The target is the polymerase nucleotidyl transferase domain-containing protein of Kyrpidia spormannii.

Target sequence: MAMNSLERLKFFGPRHRTYVCLVLERVQKYYADRLLAFAIYGSYARRENRMNSDLDLLIVLREASIRRERIEEFITEVEMFCESEAQELYEQDGVLCDLSPMLLVEEEALQFQPIYSQI

Starting nanobody, numbered sequentially rather than by an antibody scheme: QVQLVESGGGLVQAGGSLRLSCAASGFTDFIYSMGWYRQAPGKEREFVAAIKWVSGATYYADSVKGRFTISRDNAKNTVYLQMNSLKPEDTAVYYCAVRAPTGTGPLILAKYWGQGTQVTVSS

Predicted starting complex, target first:
């Protein structure tokens, strides 16, 4: 995981940076040994994000449930876990930072390599 | 394939009310969130309101808090926006947005947009 990349990102204030940091830390702690790769991509990675840009996250897991369970797990354990901080960020600073995960298992990451190689 | 059908826009006098609807179809059994954005001529598209499908949590832009209410009908995969105390500055094309997983390929929580419905508030 590229924690040093946080200093290369563009934020619209300290709550925005804190929220993104909270999300990244939660992903690492929750998925733990299952987490094979984890990266920010898209407009945040290019420093082209605006106040309403999605935070695009690549998450590659060693072993995972079917697609529906994989996304439900992310929503419950990551997004809802951080939801009060997301609401405060929007209410106080006008920053809408929706989480947009790409949730792959190892086999899928190899299969979808053209998409993955563009990150 | 994902389809969004918006309805309920129109012309209304200031102080009046409108109710927008957006029905989603073609999803693979799961909607993450639905919401509304708007775009006035010469301005960027801006967030209005959203509802998270699982938690029920709602989000509102400051400019509409207390006047607009977002709600859902899970059985119909439909979101509603009740717009009260309308002001001329609410005039815009209102777009429905849905966040849902892709049906095939990489599992992405993607955003899908409707075609928009015009709301015009006269003074």
């Amino acid at each position: 995981m590229a924690m040093n990349s946080l200093e290369r990102l563009k934020f619209f204030g300290p709550r925005h940076r804190t929220y993104v940091c909270l999300v990244l830390e939660r992903v690492q702690k929750y998925y733990a040994d299952r987490l094979l790769a984890f990266a920010i991509y898209g407009s945040y990675a290019r420093r082209e994000n605006r106040m309403n840009s999605d935070l695009d996250l690549l998450i590659v897991l060693r072993e995972a449930s079917i697609r529906r369970e994989r996304i439900e797990e992310f929503i419950t354990e990551v997004e809802m876990f951080c939801e009060s901080e997301a609401q405060e960020l929007y209410e106080q600073d006008g920053v809408l930072c929706d989480l947009s995960p790409m949730l792959l298992v190892e086999e899928e990451a190899l299969q979808f390599q053209p998409i993955y190689s563009q990150i | 394939q994902v389809q969004l059908v918006e309805s309920g826009g129109g012309l209304v006098q200031a102080g009046g009310s409108l109710r927008l609807s957006c029905a989603a179809s073609g999803f693979t059994d799961f909607i993450y969130s639905m919401g509304w954005y708007r775009q006035a001529p010469g301005k960027e598209r801006e967030f209005v309101a959203a509802i998270k499908w699982v938690s029920g949590a709602t989000y509102y832009a400051d400019s509409v808090k207390g006047r607009f209410t977002i709600s859902r009908d899970n059985a119909k995969n439909t979101v509603y926006l009740q717009m009260n105390s309308l002001k001329p500055e609410d005039t815009a094309v209102y777009y429905c947005a849905v966040r849902a997983p892709t049906g095939t390929g990489p599992l992405i929580l993607a955003k899908y947009w409707g075609q928009g419905t015009q709301v015009t508030v006269s003074s």

Every structure and binding effect described here is a computed prediction, not a measurement.

Is predicted binding enhanced by Gly105Asn in the binder's CDR3? No, it is greatly diminished, and the starting design remains the reference. Gly105 makes a backbone hydrogen bond to target Arg67. The variant has no reliable pose, so contacts cannot explain the loss.

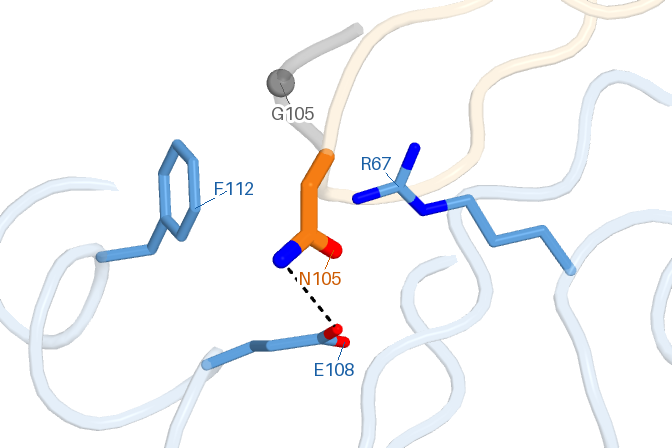
Gly105Asn near target Arg67, Glu108 and Phe112, with the old side chain gray, the new one orange and target residues blue. Each close-up shows one of several predicted models, with close polar atoms joined by dashes; only those that persist from model to model count as bonds in the text.

Does Leu107Ser in CDR3 damage predicted binding? It does; binding suffers, and the mutation is dropped. Leucine lies against target Arg67, Arg70 and Leu103. Serine keeps the contact and backbone hydrogen bond with Leu103 but loses both arginines. A small polar group probably covers their greasy stems poorly.

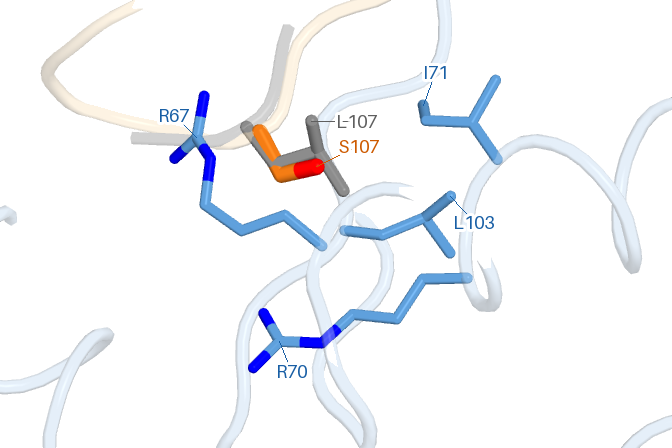
Leu107Ser with target Arg67, Arg70, Ile71 and Leu103.

Is Gly105Pro with Pro106Leu, both in CDR3, a predicted improvement or a regression? A regression, so the reference stands. Pro105 trades the hydrogen bond to target Arg67 for contact with target Phe112, while Leu106 keeps Phe112 but loses target Met102. Binder residues 99, 107 and 109 also lose hydrogen bonds to the target's backbone, suggesting that moving the rigid proline unsettles the loop.

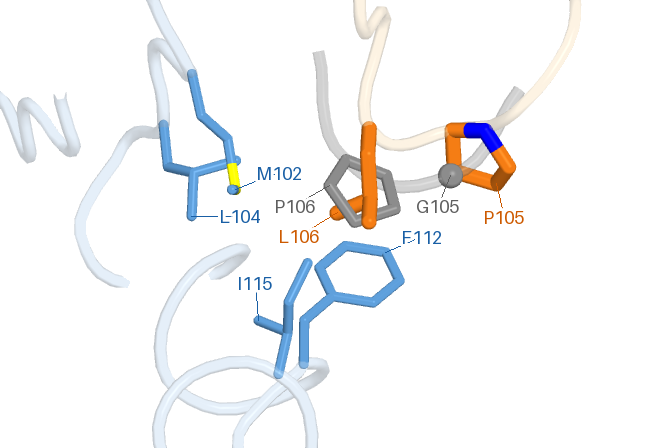
Gly105Pro and Pro106Leu with target Met102, Leu104, Phe112 and Ile115.

Do the CDR3 mutations Leu107Val and Lys111Arg enhance predicted binding? Yes, and this variant becomes the reference. Valine keeps leucine's partners and adds target Ile71. Arg111 forms a salt bridge with target Asp54 instead of Asp98, which binder Lys52 picks up. Wider pairing with these acids may help, though neither mutation is tested alone.

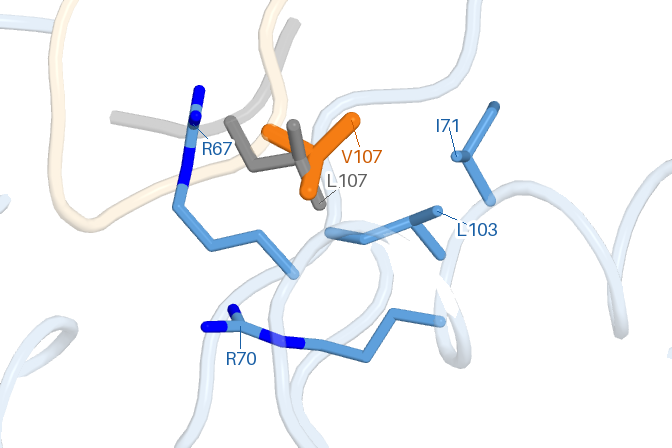
Leu107Val with target Arg67, Arg70, Ile71 and Leu103.

Do Pro101Tyr and Leu109Tyr in CDR3 harm modelled binding? They do, and both are discarded. Tyr101 rests on target Arg67 and Ile71, where proline only grazed Arg67, and Tyr109 adds Ile71 to leucine's contact with target Pro101. However, binder Tyr32 loses Ile71, and binder Thr102 and Gly103 lose their backbone bonds to Arg67. The two rings may displace useful neighbors.

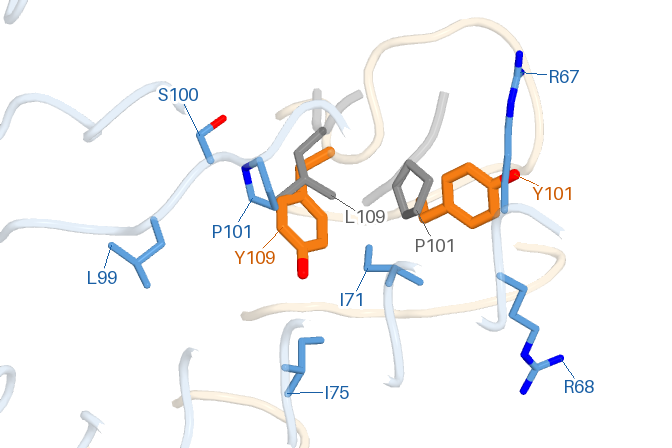
Pro101Tyr and Leu109Tyr with target Arg67, Ile71, Ile75 and Pro101.

Against the reference, is the CDR3 pair Gly103Trp and Thr104Trp an improvement or a regression? A predicted regression, and it is not kept. Position 103 loses its backbone bond to target Arg67, and both tryptophans merely brush that residue, as Thr104 did. Contacts elsewhere shift both ways, but the added bulk apparently finds no pocket.

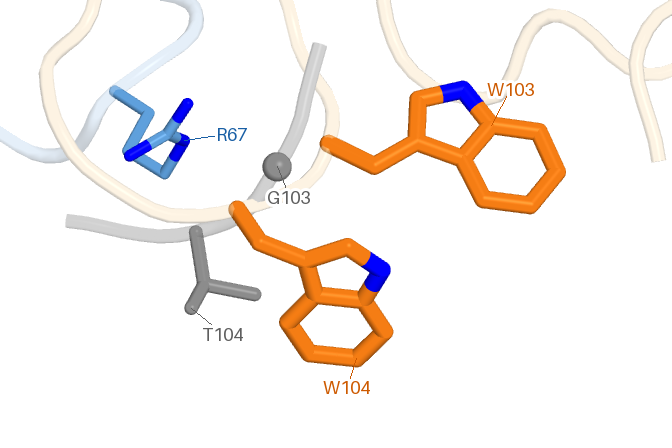
Gly103Trp and Thr104Trp beside target Arg67.

Is computed binding enhanced by Ser55Met in CDR2? No, it falls sharply, and serine stays. Serine sits against target Met80, whereas methionine lies on target Glu83. Despite some new contacts, binder Asp29 loses its bond to target Arg68 and binder Lys52 its bridge to target Asp98. The longer side chain may not fit without moving the binder.

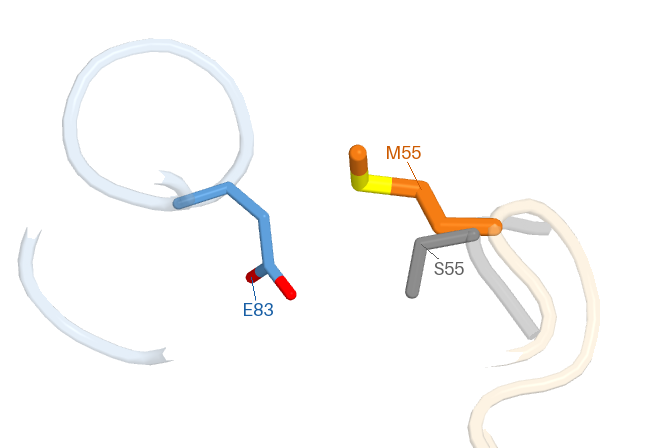
Ser55Met near target Glu83, with the old binder overlaid on the new pose.

Does Phe30Ile in CDR1 damage predicted binding? It doesn't; binding improves, giving a new reference. Phenylalanine spans target Arg68, Ile71, Glu72 and Ile75, while isoleucine touches only Ile71 and Glu72. Binder Lys52 gains contact with target Glu79, and binder Pro101 with Ile71. Perhaps the smaller residue lets the loops settle better against this helix.

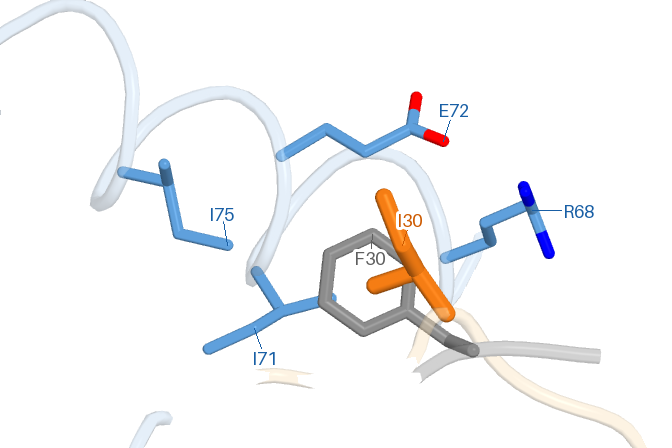
Phe30Ile with target Arg68, Ile71, Glu72 and Ile75.

Is Arg99Phe with Gly103Ser, both in CDR3, a step forward or back in predicted binding? A large step back, leaving the reference unchanged. Arg99 bridges target Asp54 and Asp98 and hydrogen-bonds to target Leu99 and Ser100. Phenylalanine can do none of this and hardly reaches Asp98. Losing that network is the likely cause, although Ser103 also gives up a backbone bond to target Arg67.

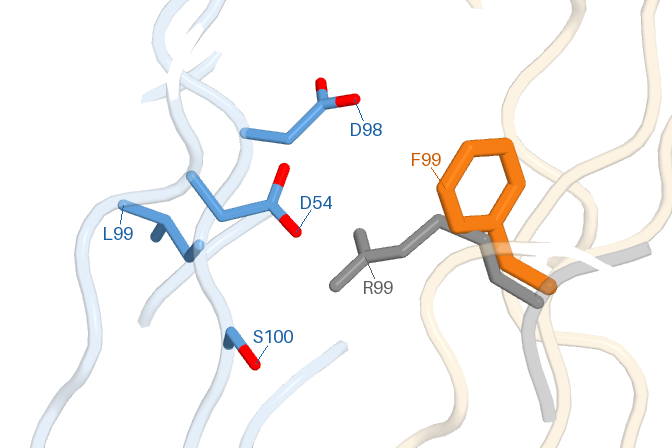
Arg99Phe with target Asp54, Asp98, Leu99 and Ser100.

Is predicted binding enhanced by Thr58Val in CDR2 with Val107Ala in CDR3? No, it is much diminished, and neither is kept. Val58 loses threonine's backbone bond to target Gln87. Ala107 still touches target Ile71 and Leu103 and keeps its backbone bond, but presumably fills the space less well. Either mutation could be responsible.

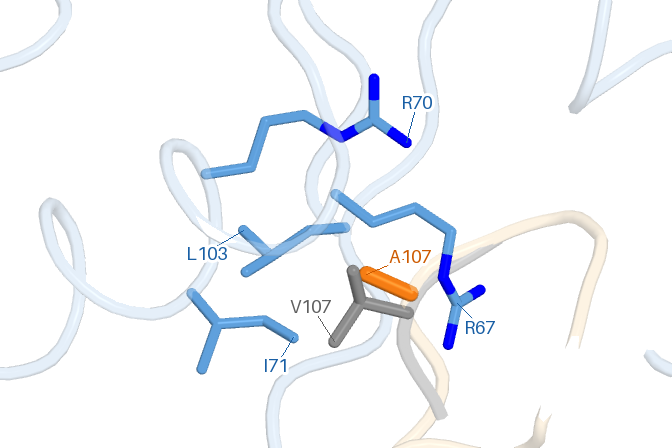
Val107Ala with target Arg67, Arg70, Ile71 and Leu103.

Do Asp29Pro and Ile30Thr in CDR1 damage modelled binding? They do, severely, so the reference holds. Pro29 forfeits a salt bridge to target Arg67, and Thr30 leaves target Ile71 and Glu72 for target Tyr90 as the pose shifts. Binder Tyr32 loses target Ile71, Ile75 and Glu79. Together, the original charge and hydrophobic side chain seem to hold CDR1 in place.

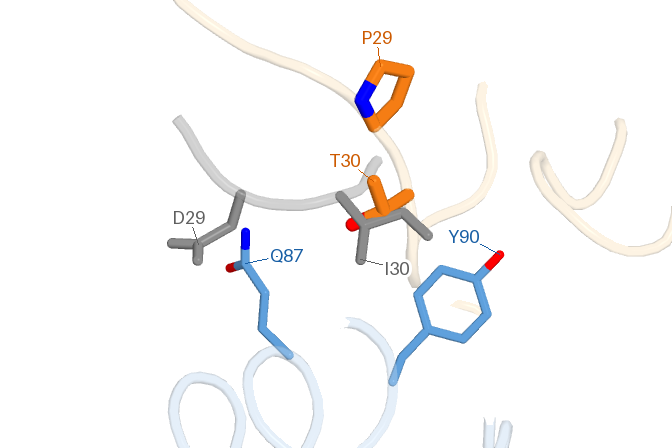
Asp29Pro and Ile30Thr with target Gln87 and Tyr90, the old binder overlaid on the new pose.

Is Ile108Glu in CDR3 a predicted improvement or a regression? Neither; it performs on par, and isoleucine stays. Both side chains rest on target Met102. Glutamate's carbon stem may supply enough contact while its charge stays in water.

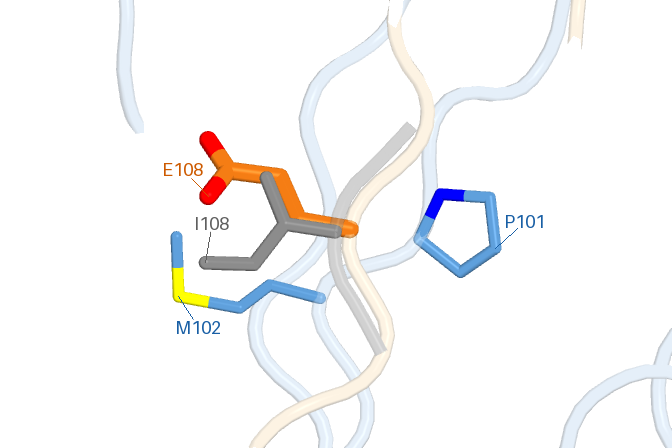
Ile108Glu with target Pro101 and Met102.

Does Ile30Leu in CDR1 with Arg111Gln in CDR3 enhance computed binding? No, it is essentially unaltered, and the reference stays. Leucine keeps target Ile71 and Glu72 and adds target Arg68, while glutamine loses the bridge to target Asp54 and finds no steady partner. Either that bridge is dispensable or the two effects cancel.

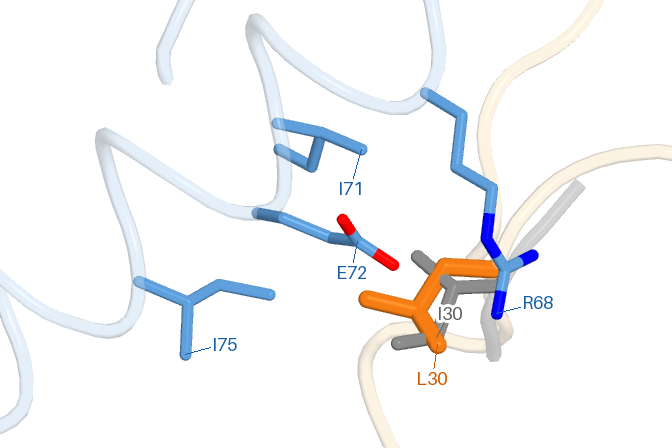
Ile30Leu with target Arg68, Ile71, Glu72 and Ile75.

Do Tyr32Gln in CDR1 and Gly105Ile in CDR3 hurt predicted binding? They don't; binding is stable, though neither is adopted. Glutamine preserves tyrosine's contact with target Ile75 and hydrogen bond to target Glu79, but loses target Ile71 and Leu99. Ile105 exchanges the backbone bond to target Arg67 for packing against target Glu108 and Phe112, which may compensate. Position 105 evidently need not be glycine.

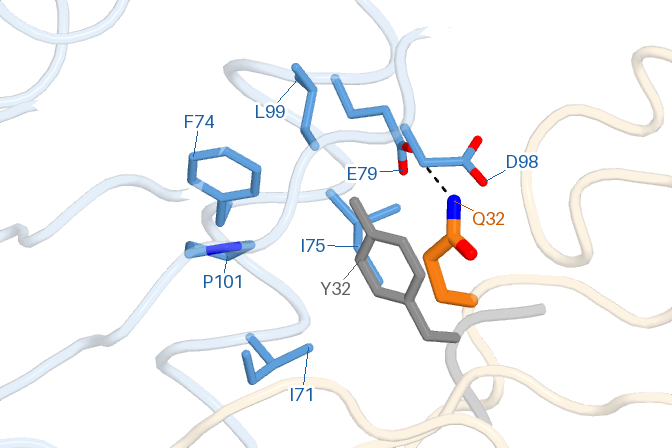
Tyr32Gln with target Ile71, Ile75, Glu79 and Leu99.

Is Val107Leu with Leu109Gly, both in CDR3, an improvement or a regression? Neither; predicted binding is on par, and the reference is retained. Leucine adds target Arg67 and Arg70 to valine's current partners, target Ile71 and Leu103. Gly109 replaces side-chain packing on target Pro101 with backbone bonds to it and target Ser100, while binder Tyr32 loses its bond to target Glu79. Gains and losses may balance.

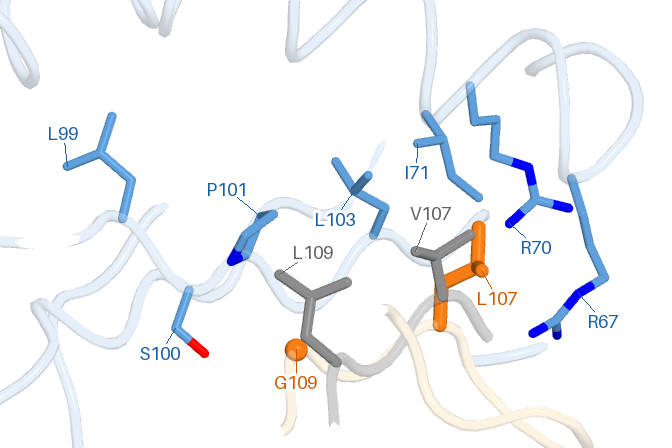
Val107Leu and Leu109Gly with target Arg67, Arg70, Ile71, Ser100, Pro101 and Leu103.

Is predicted binding enhanced by Val107Leu with Leu109Val in CDR3? Yes, and this becomes the reference. Leu107 again reaches target Arg67 and Arg70, and Val109 lies against target Ser100 as well as Pro101. The previous round's variant differs only at position 109, so valine outperforms glycine here. Its compact, branched side chain probably suits the surface of this strand.

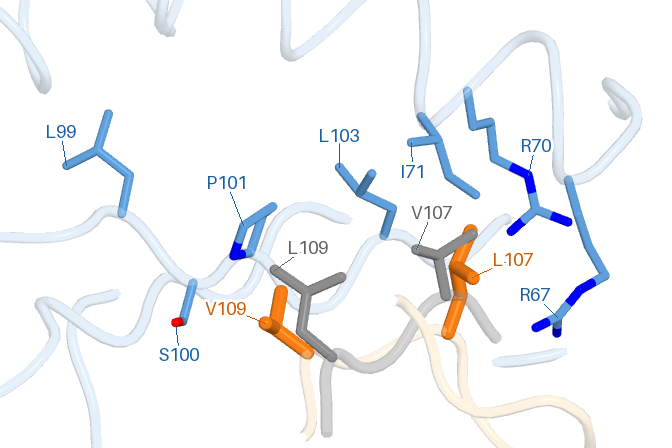
Val107Leu and Leu109Val with target Arg67, Arg70, Ile71, Ser100, Pro101 and Leu103.

This design is the best overall, with a confidently modelled interface and far better predicted binding than the start. It carries Phe30Ile, Leu109Val and Lys111Arg, with position 107 back at leucine.

Final sequence: QVQLVESGGGLVQAGGSLRLSCAASGFTDIIYSMGWYRQAPGKEREFVAAIKWVSGATYYADSVKGRFTISRDNAKNTVYLQMNSLKPEDTAVYYCAVRAPTGTGPLIVARYWGQGTQVTVSS

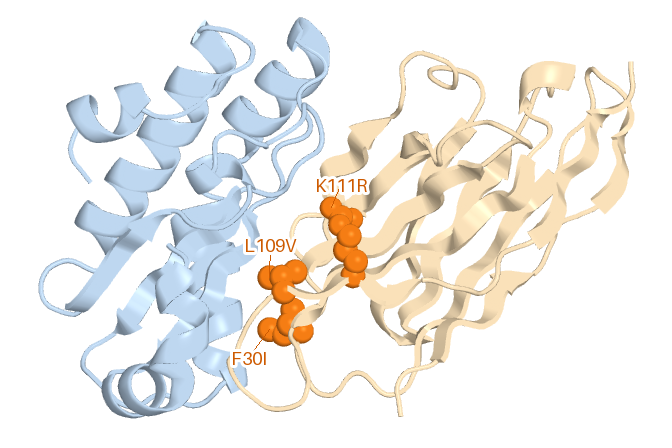
The final complex, with the target pale blue, the binder pale orange and side chains that differ from the start as orange spheres.

The predictions favor a CDR3 anchored along the target strand from Leu99 to Leu103. Binder position 107 suits leucine or valine, covering target Ile71 and Leu103, and position 109 does best with valine alongside Leu107. Binder Arg99 appears central to engaging target Asp54 and Asp98, with Arg111 a less essential partner. Against the target's helices, the models favor Asp29 near target Arg67, an aliphatic residue at binder position 30, a small serine at 55 beside target Met80, and Thr58 bonded to target Gln87. Binder positions 32 and 108 accept some polar replacements.

The predictions disfavor serine at binder position 107, methionine at 55 and asparagine at 105. On the weaker evidence of paired mutations, they also argue against alanine at 107, large aromatics in CDR3, moving its Pro106, and introducing proline and threonine at 29 and 30.